# Minibinder design against a bacterial cupin type-2 domain-containing protein

Target sequence: MVKLADGTHLYPVRNRQRYGERPGFKITELILEHGQEVPWHRHTTVIDTFYVIEGALRVAAAEPSQEVVLGPAQVFQVLAGRPHRVTSASAAPARFLVIGDAQGAGLYDFEPVAAPGDAP

Starting minibinder: MKKYEFKYILKLISNSEDKYYEEIAEDFENALRSLEKRGLLSKKLAKFFIEQIEEKVRRKKEKKQ

The predicted pose of the binder on its target:
Amino acid sequence: MVKLADGTHLYPVRNRQRYGERPGFKITELILEHGQEVPWHRHTTVIDTFYVIEGALRVAAAEPSQEVVLGPAQVFQVLAGRPHRVTSASAAPARFLVIGDAQGAGLYDFEPVAAPGDAP
Amino acid sequence: MKKYEFKYILKLISNSEDKYYEEIAEDFENALRSLEKRGLLSKKLAKFFIEQIEEKVRRKKEKKQ
């Protein structure tokens, strides 16, 4: 897998609003329609924090396997190195913030990875 | 919405050792103001979160002096 500085070109979303991007930091508002996804990926040093604004958001993570569904105002963090995938958890769009924090290590990265386990 | 759920953002600013913590704080505040203007975050919560961010920036500046 090739590590990327920014994976936004890899997946379509209904809407994306970048509020800031600094070395080792990013804050973005996303809207995912049902059927859209942030595909399986990991960050070398970045902790992702998800904050749901509207709808329901599903965050699937691995190492270890974990899945959560978040409603409005709920928060979930994916620690550095953990593969994760993000989708709308309902037929409605999900609107949320994604905050990337490289913990002083410098640069945000986006490493696409294969889905954990078997493919459908 | 629960005020303590914003703590992770405040920890980012508080624990940052990079030279961009003031710019990071401004980015968060811009996001909060945008959400508030669009009715996606209440004025009361936006004000509270912005005040918390400003206080963390102030404390970080004092700690570095």

All structures and binding changes here come from a computational model that evaluates predicted interfaces, and none has been measured.

## 1. E5Q+Y8Q+L32F+L41I

With E5Q+Y8Q+L32F+L41I, predicted affinity increases. In the binder's first helix, Gln5 keeps the old glutamate's packing on target Val75, reaches target Gln74, and hydrogen-bonds to the Val75 backbone, as its amide can and a carboxylate cannot to a carbonyl. Gln8 holds on to target Val75 but gives up the tyrosine's contact with Gln77. In the second helix, Phe32 reaches target Tyr51, whereas leucine had no steady partner. Loop residue Ile41 loses the leucine's faint touch on that ring.

The added hydrogen bond and aromatic packing are plausible contributors, though no edit is isolated. This design becomes the running best.

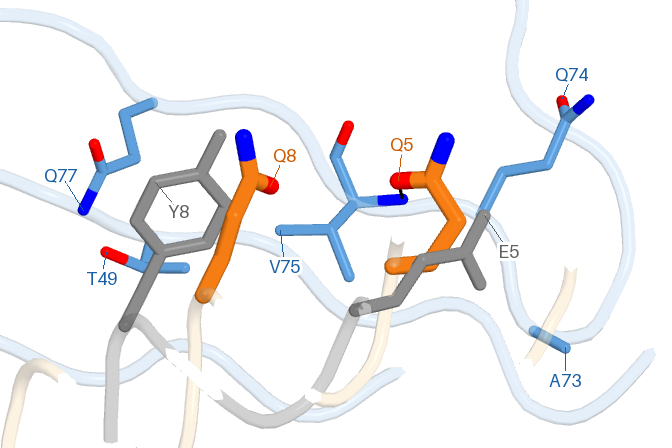
E5Q and Y8Q near target Gln74, Val75 and Gln77, with old side chains in gray, new ones in orange and target residues in blue. Dashes in these pictures mark polar contacts in a single prediction; the text goes by what most predictions agree on, which may be fewer bonds.

## 2. L35M

L35M is predicted to be harmless, with no clear benefit. Binder Leu35, in the second helix, rests against target Ile53, and methionine keeps that contact while extending to Leu97. This greasy patch appears to accept either hydrophobic side chain. The running best keeps leucine.

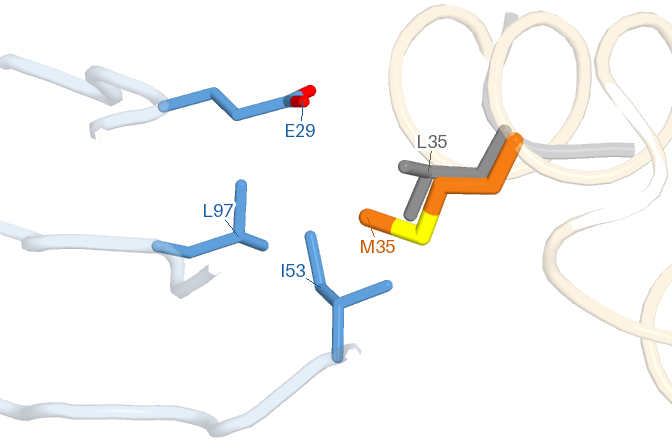
L35M with target Glu29, Ile53 and Leu97.

## 3. K2L+L12M+S34T

K2L+L12M+S34T makes a poorer predicted binder. Near the binder's N-terminus, Leu2 loses the lysine's contact with target Ala73. Met12, in the first helix, keeps target Ile99 and picks up Asp101, but lets go of Phe25 and Thr49. Thr34, in the second helix, still lies against target Tyr19 without the serine's hydrogen bond, so retaining a hydroxyl is not enough to preserve it. Binder Gln5 also loses its bond to the target backbone. Any of these changes could contribute, and the edits are dropped.

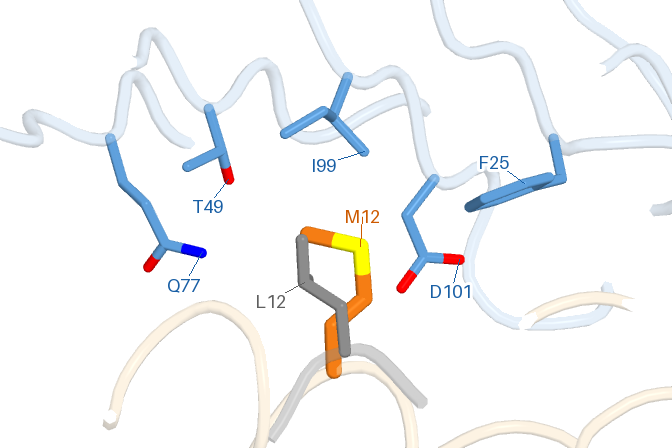
L12M among target Phe25, Thr49, Ile99 and Asp101.

## 4. E23A

E23A leaves predicted affinity essentially unchanged. Binder Glu23, in the second helix, touches target Arg22 without forming a salt bridge, and alanine touches it too. The acid therefore seems dispensable despite the nearby positive charge, perhaps because binder Asp27 already pairs with that arginine. The running best is unchanged.

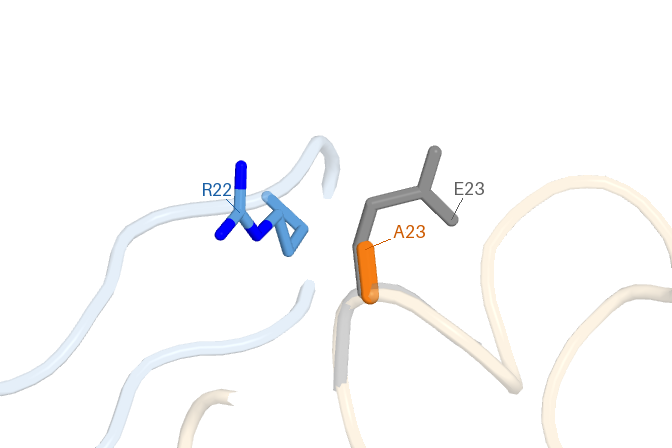
E23A beside target Arg22.

## 5. K2M+Q5E+A31V+L35Q

K2M+Q5E+A31V+L35Q brings a large predicted loss. The model cannot place this binder reliably, so only the former contacts are available. Binder Lys2 touches target Ala73, Gln5 bonds to the target's Val75 backbone, and Ala31 and Leu35 in the second helix meet target Tyr19 and Ile53. The edits remove an amide donor, put a branched side chain where a methyl sat, and make a hydrophobic contact polar. This design cannot separate those effects and is set aside.

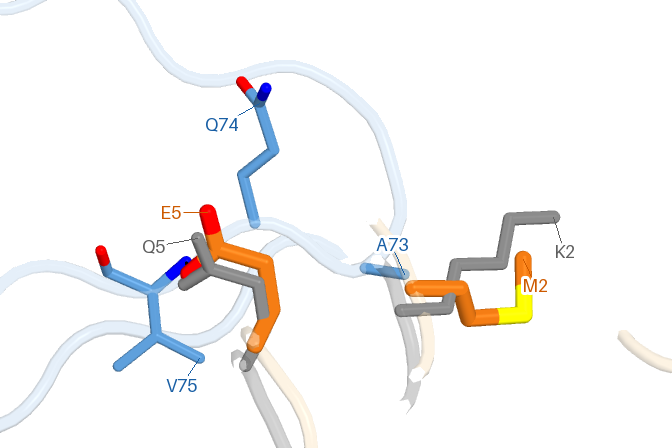
Q5E and K2M near target Ala73, Gln74 and Val75.

## 6. L35Q

L35Q alone is computed to be strongly unfavorable, and no dependable binding mode emerges. Glutamine is about as long as the tolerated methionine, which points to polarity as the problem. An amide against target Ile53 would probably give up water without finding a hydrogen-bond partner. This edit could by itself account for the result of design 5. Binder Leu35 stays.

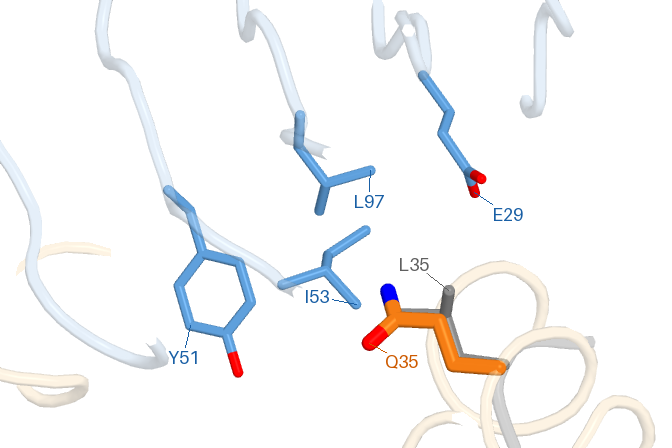
L35Q with target Tyr51, Ile53 and Leu97.

## 7. Y20K+F28M+R38Y

Predicted affinity decreases sharply with Y20K+F28M+R38Y, and the complex becomes uncertain. In the running best, binder Tyr20 lies in a loop against target Pro23. Binder Phe28, in the second helix, covers a hydrophobic cluster of target Phe25, Ile27 and Ile99. Further along, binder Arg38 hydrogen-bonds to target Tyr19 and forms a salt bridge with target Glu29, despite the like charge of nearby Arg95. Removing these rings and the charge pair together may cost too much, but their shares are unknown. None of the edits is kept.

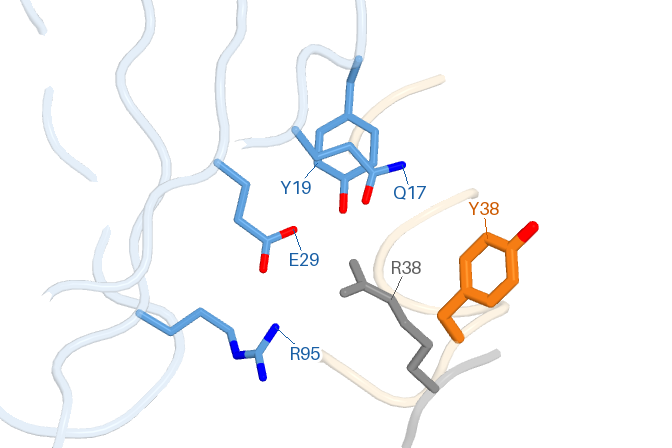
R38Y near target Tyr19, Glu29 and Arg95.

## 8. Q8I+S34N+L40Y

Q8I+S34N+L40Y gives a much poorer predicted binder, with no trustworthy placement on the target. Before the edits, binder Gln8 touches target Val75, Ser34 hydrogen-bonds to target Tyr19, and Leu40, in the loop after the second helix, leans on target Glu54 and Arg95. Asparagine could misalign the hydrogen bond, or tyrosine could crowd the loop, though neither idea is tested separately. The running best stands.

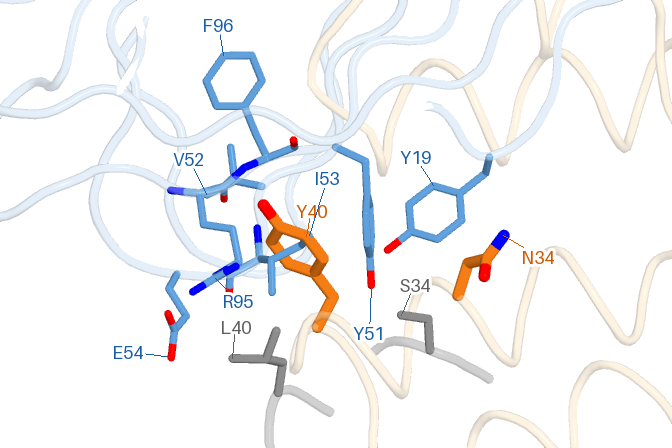
L40Y and S34N, laid onto the earlier design's pose, with target Tyr19, Ile53, Glu54 and Arg95.

## 9. L12I

L12I yields a predicted gain. Like leucine, binder Ile12 contacts target Phe25 and Ile99, but it trades Thr49 for Asp101. Elsewhere, binder Asp27 gains packing on target Phe25, binder Gln8 shifts from target Val75 to Gln77, and binder Gln5 loses its backbone hydrogen bond, which is evidently not essential in the model.

The two side chains are isomers, so the benefit probably comes from shape, with isoleucine's earlier branch seating the helix a little differently. L12I joins the running best.

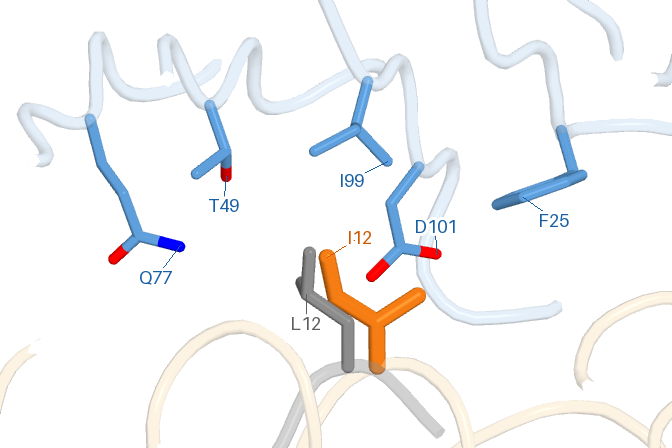
L12I among target Phe25, Thr49, Ile99 and Asp101.

## 10. K3E

K3E is computed to be neutral. At the start of the binder's first helix, neither lysine nor glutamate contacts the target steadily, which likely explains why reversing the charge matters so little. Lys3 is retained.

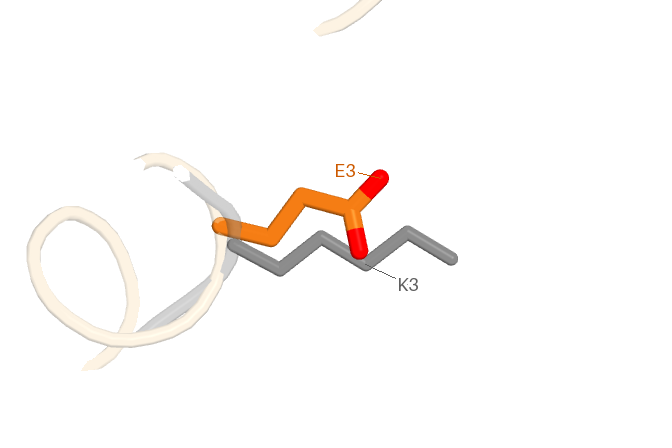
K3E, with no target residue close enough to be drawn.

## 11. A31R

A31R is predicted to be very harmful, leaving the binder's position unresolved. Binder Ala31 sits against target Tyr19, between binder Phe28 and Leu35 on the contact face of the second helix. A methyl lets that helix lie close to the target's strands, whereas a long, charged arginine probably finds too little room. The running best keeps alanine.

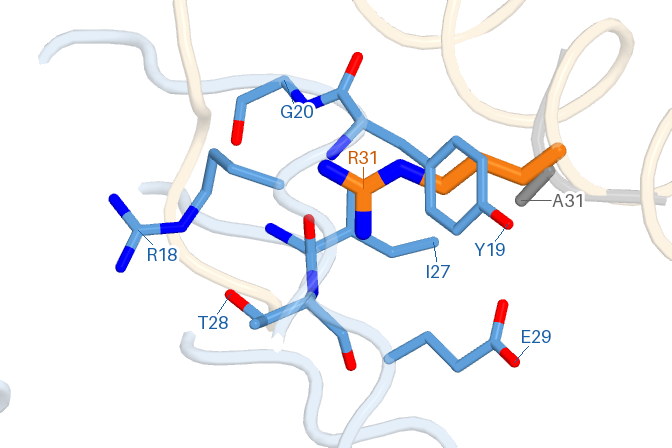
A31R, laid onto the earlier design's pose, near target Tyr19, Ile27 and Glu29.

## 12. L40K

With L40K, predicted affinity stays about level. Binder Lys40 preserves the leucine's packing on target Glu54 and Arg95 and adds a salt bridge to Glu54. It also brings its positive charge close to Arg95, so attraction and repulsion may cancel. Binder Phe32 gains a contact with target Leu97, again without net benefit. The edit is not adopted.

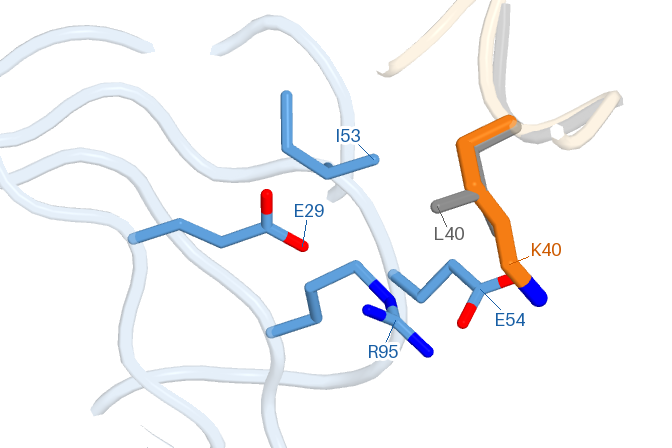
L40K near target Glu54 and Arg95.

## 13. I24M+D27E+A31E+L35I

The predicted loss from I24M+D27E+A31E+L35I is large, and the model settles on no reliable complex. All of these edits lie in the binder's second helix. Ile24 normally meets target Phe25, while Asp27 packs against target Tyr19, Gly20 and Phe25 and pairs with Arg22. A longer acid at position 27 could misalign that salt bridge, and isoleucine at 35 could fit target Ile53 differently. Binder Glu31 is a suspect because, like Arg31, it puts bulk and charge against target Tyr19, but it is not isolated. The edits are discarded.

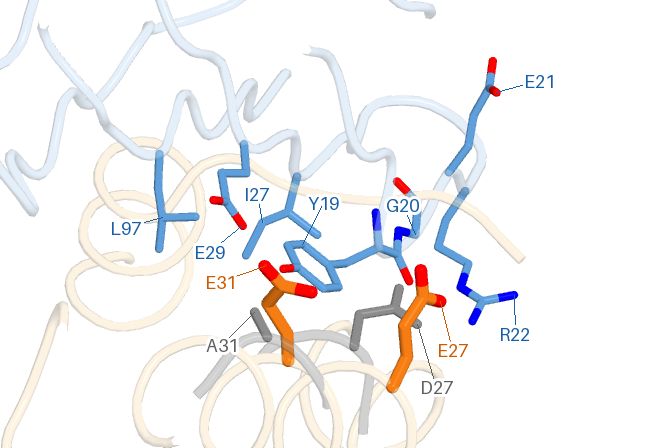
D27E and A31E, laid onto the earlier design's pose, with target Tyr19, Gly20, Arg22 and Ile27.

## 14. I12N+A31W+S34M

For I12N+A31W+S34M, predicted affinity decreases steeply and the binding geometry is in doubt. Binder Asn12 puts a polar group where isoleucine met target Phe25 and Ile99. Trp31 needs far more space than alanine beside target Tyr19, and Met34 lacks the hydroxyl that bonded to that tyrosine. Each is a plausible liability, and none is carried forward.

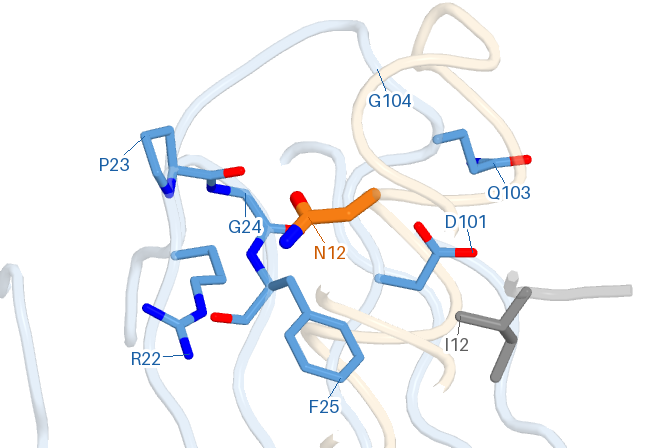
I12N, laid onto the earlier design's pose, near target Phe25 and Asp101.

## 15. K2R+Q5S+A31G+S34N

K2R+Q5S+A31G+S34N is computed to be highly unfavorable, with no convincing docked arrangement. Binder Lys2 has no steady contact to lose in the running best, but the shorter Ser5 may fall short of target Val75. Gly31 removes the methyl that meets target Tyr19 and may loosen the helix. S34N, at the same tyrosine, also appears in design 8, though never alone. The cause remains open and the running best holds.

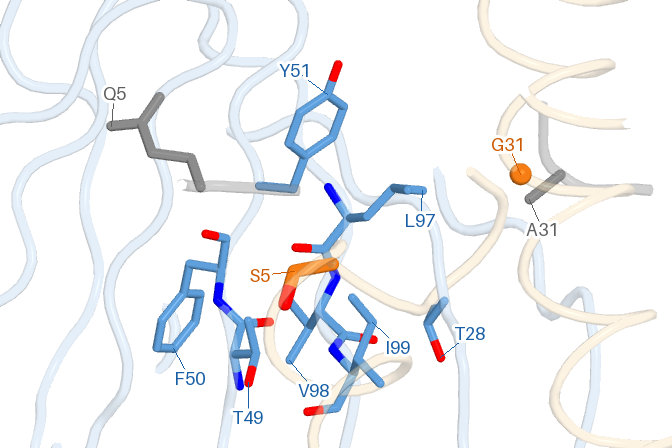
Q5S and A31G, laid onto the earlier design's pose, with target Thr49, Tyr51, Leu97 and Ile99.

## 16. K2T+E23A+E29L

K2T+E23A+E29L produces a better predicted binder. Binder positions 2 and 29, in the N-terminal loop and second helix, have no steady target contact before or after. Ala23 still touches target Arg22, and that edit alone was neutral on an earlier running best.

The contact changes lie elsewhere. Binder Met1 gains a backbone-to-backbone hydrogen bond with target Ala73 and packs on Val75, and binder Ile9 reaches target Thr49. Meanwhile, binder Gln8 releases target Gln77 and Ile12 releases target Ile99. The edits may act indirectly by repositioning the N-terminus, but their own contacts do not explain the result. All are carried forward.

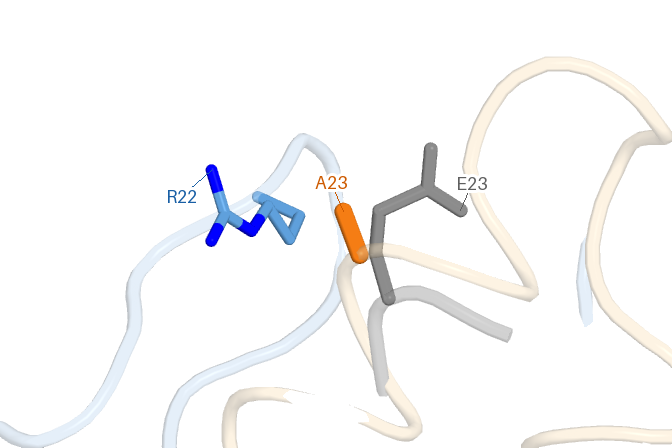
E23A next to target Arg22.

## The final design

Design 16 is the best overall. It carries K2T+E5Q+Y8Q+L12I+E23A+E29L+L32F+L41I, has a confidently modelled interface, and is a far better predicted binder than the start.

Final sequence: MTKYQFKQILKIISNSEDKYYEAIAEDFLNAFRSLEKRGLISKKLAKFFIEQIEEKVRRKKEKKQ

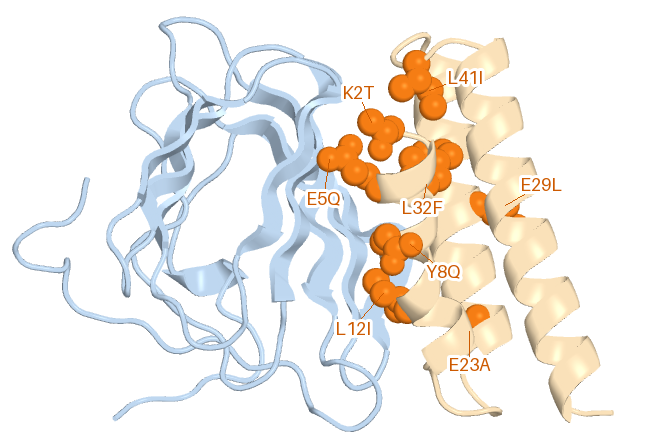
The whole final complex, with the target in pale blue, the binder in pale orange and side chains that differ from the start as orange spheres.

## What the predictions favor

The predictions favor hydrophobic side chains laid across the target's strands. Binder position 35 needs a nonpolar residue such as leucine or methionine at target Ile53 and Leu97, and position 12 prefers isoleucine to leucine beside target Phe25. The final model also places binder Ile24 and Phe28 on target Phe25, with Phe28 extending to Ile27 and Ile99. Binder Phe32 meets target Leu97, and Met1 and Phe49 meet target Tyr51, though these contacts are not individually tested.

At target Tyr19, the favored arrangement is a small alanine at binder position 31, with hydrogen bonds from binder Ser34 and Arg38. Salt bridges join binder Asp27 to target Arg22 and binder Arg38 to target Glu29. Every design altering these binder residues is predicted to be poorer, but only position 31 is changed alone.

Binder positions 3, 23 and 40 tolerate the charge changes tried singly, and an extra salt bridge to target Glu54, close to Arg95, brings no clear predicted gain. The clearest things to avoid are a polar side chain at binder position 35 and a large, charged one at position 31.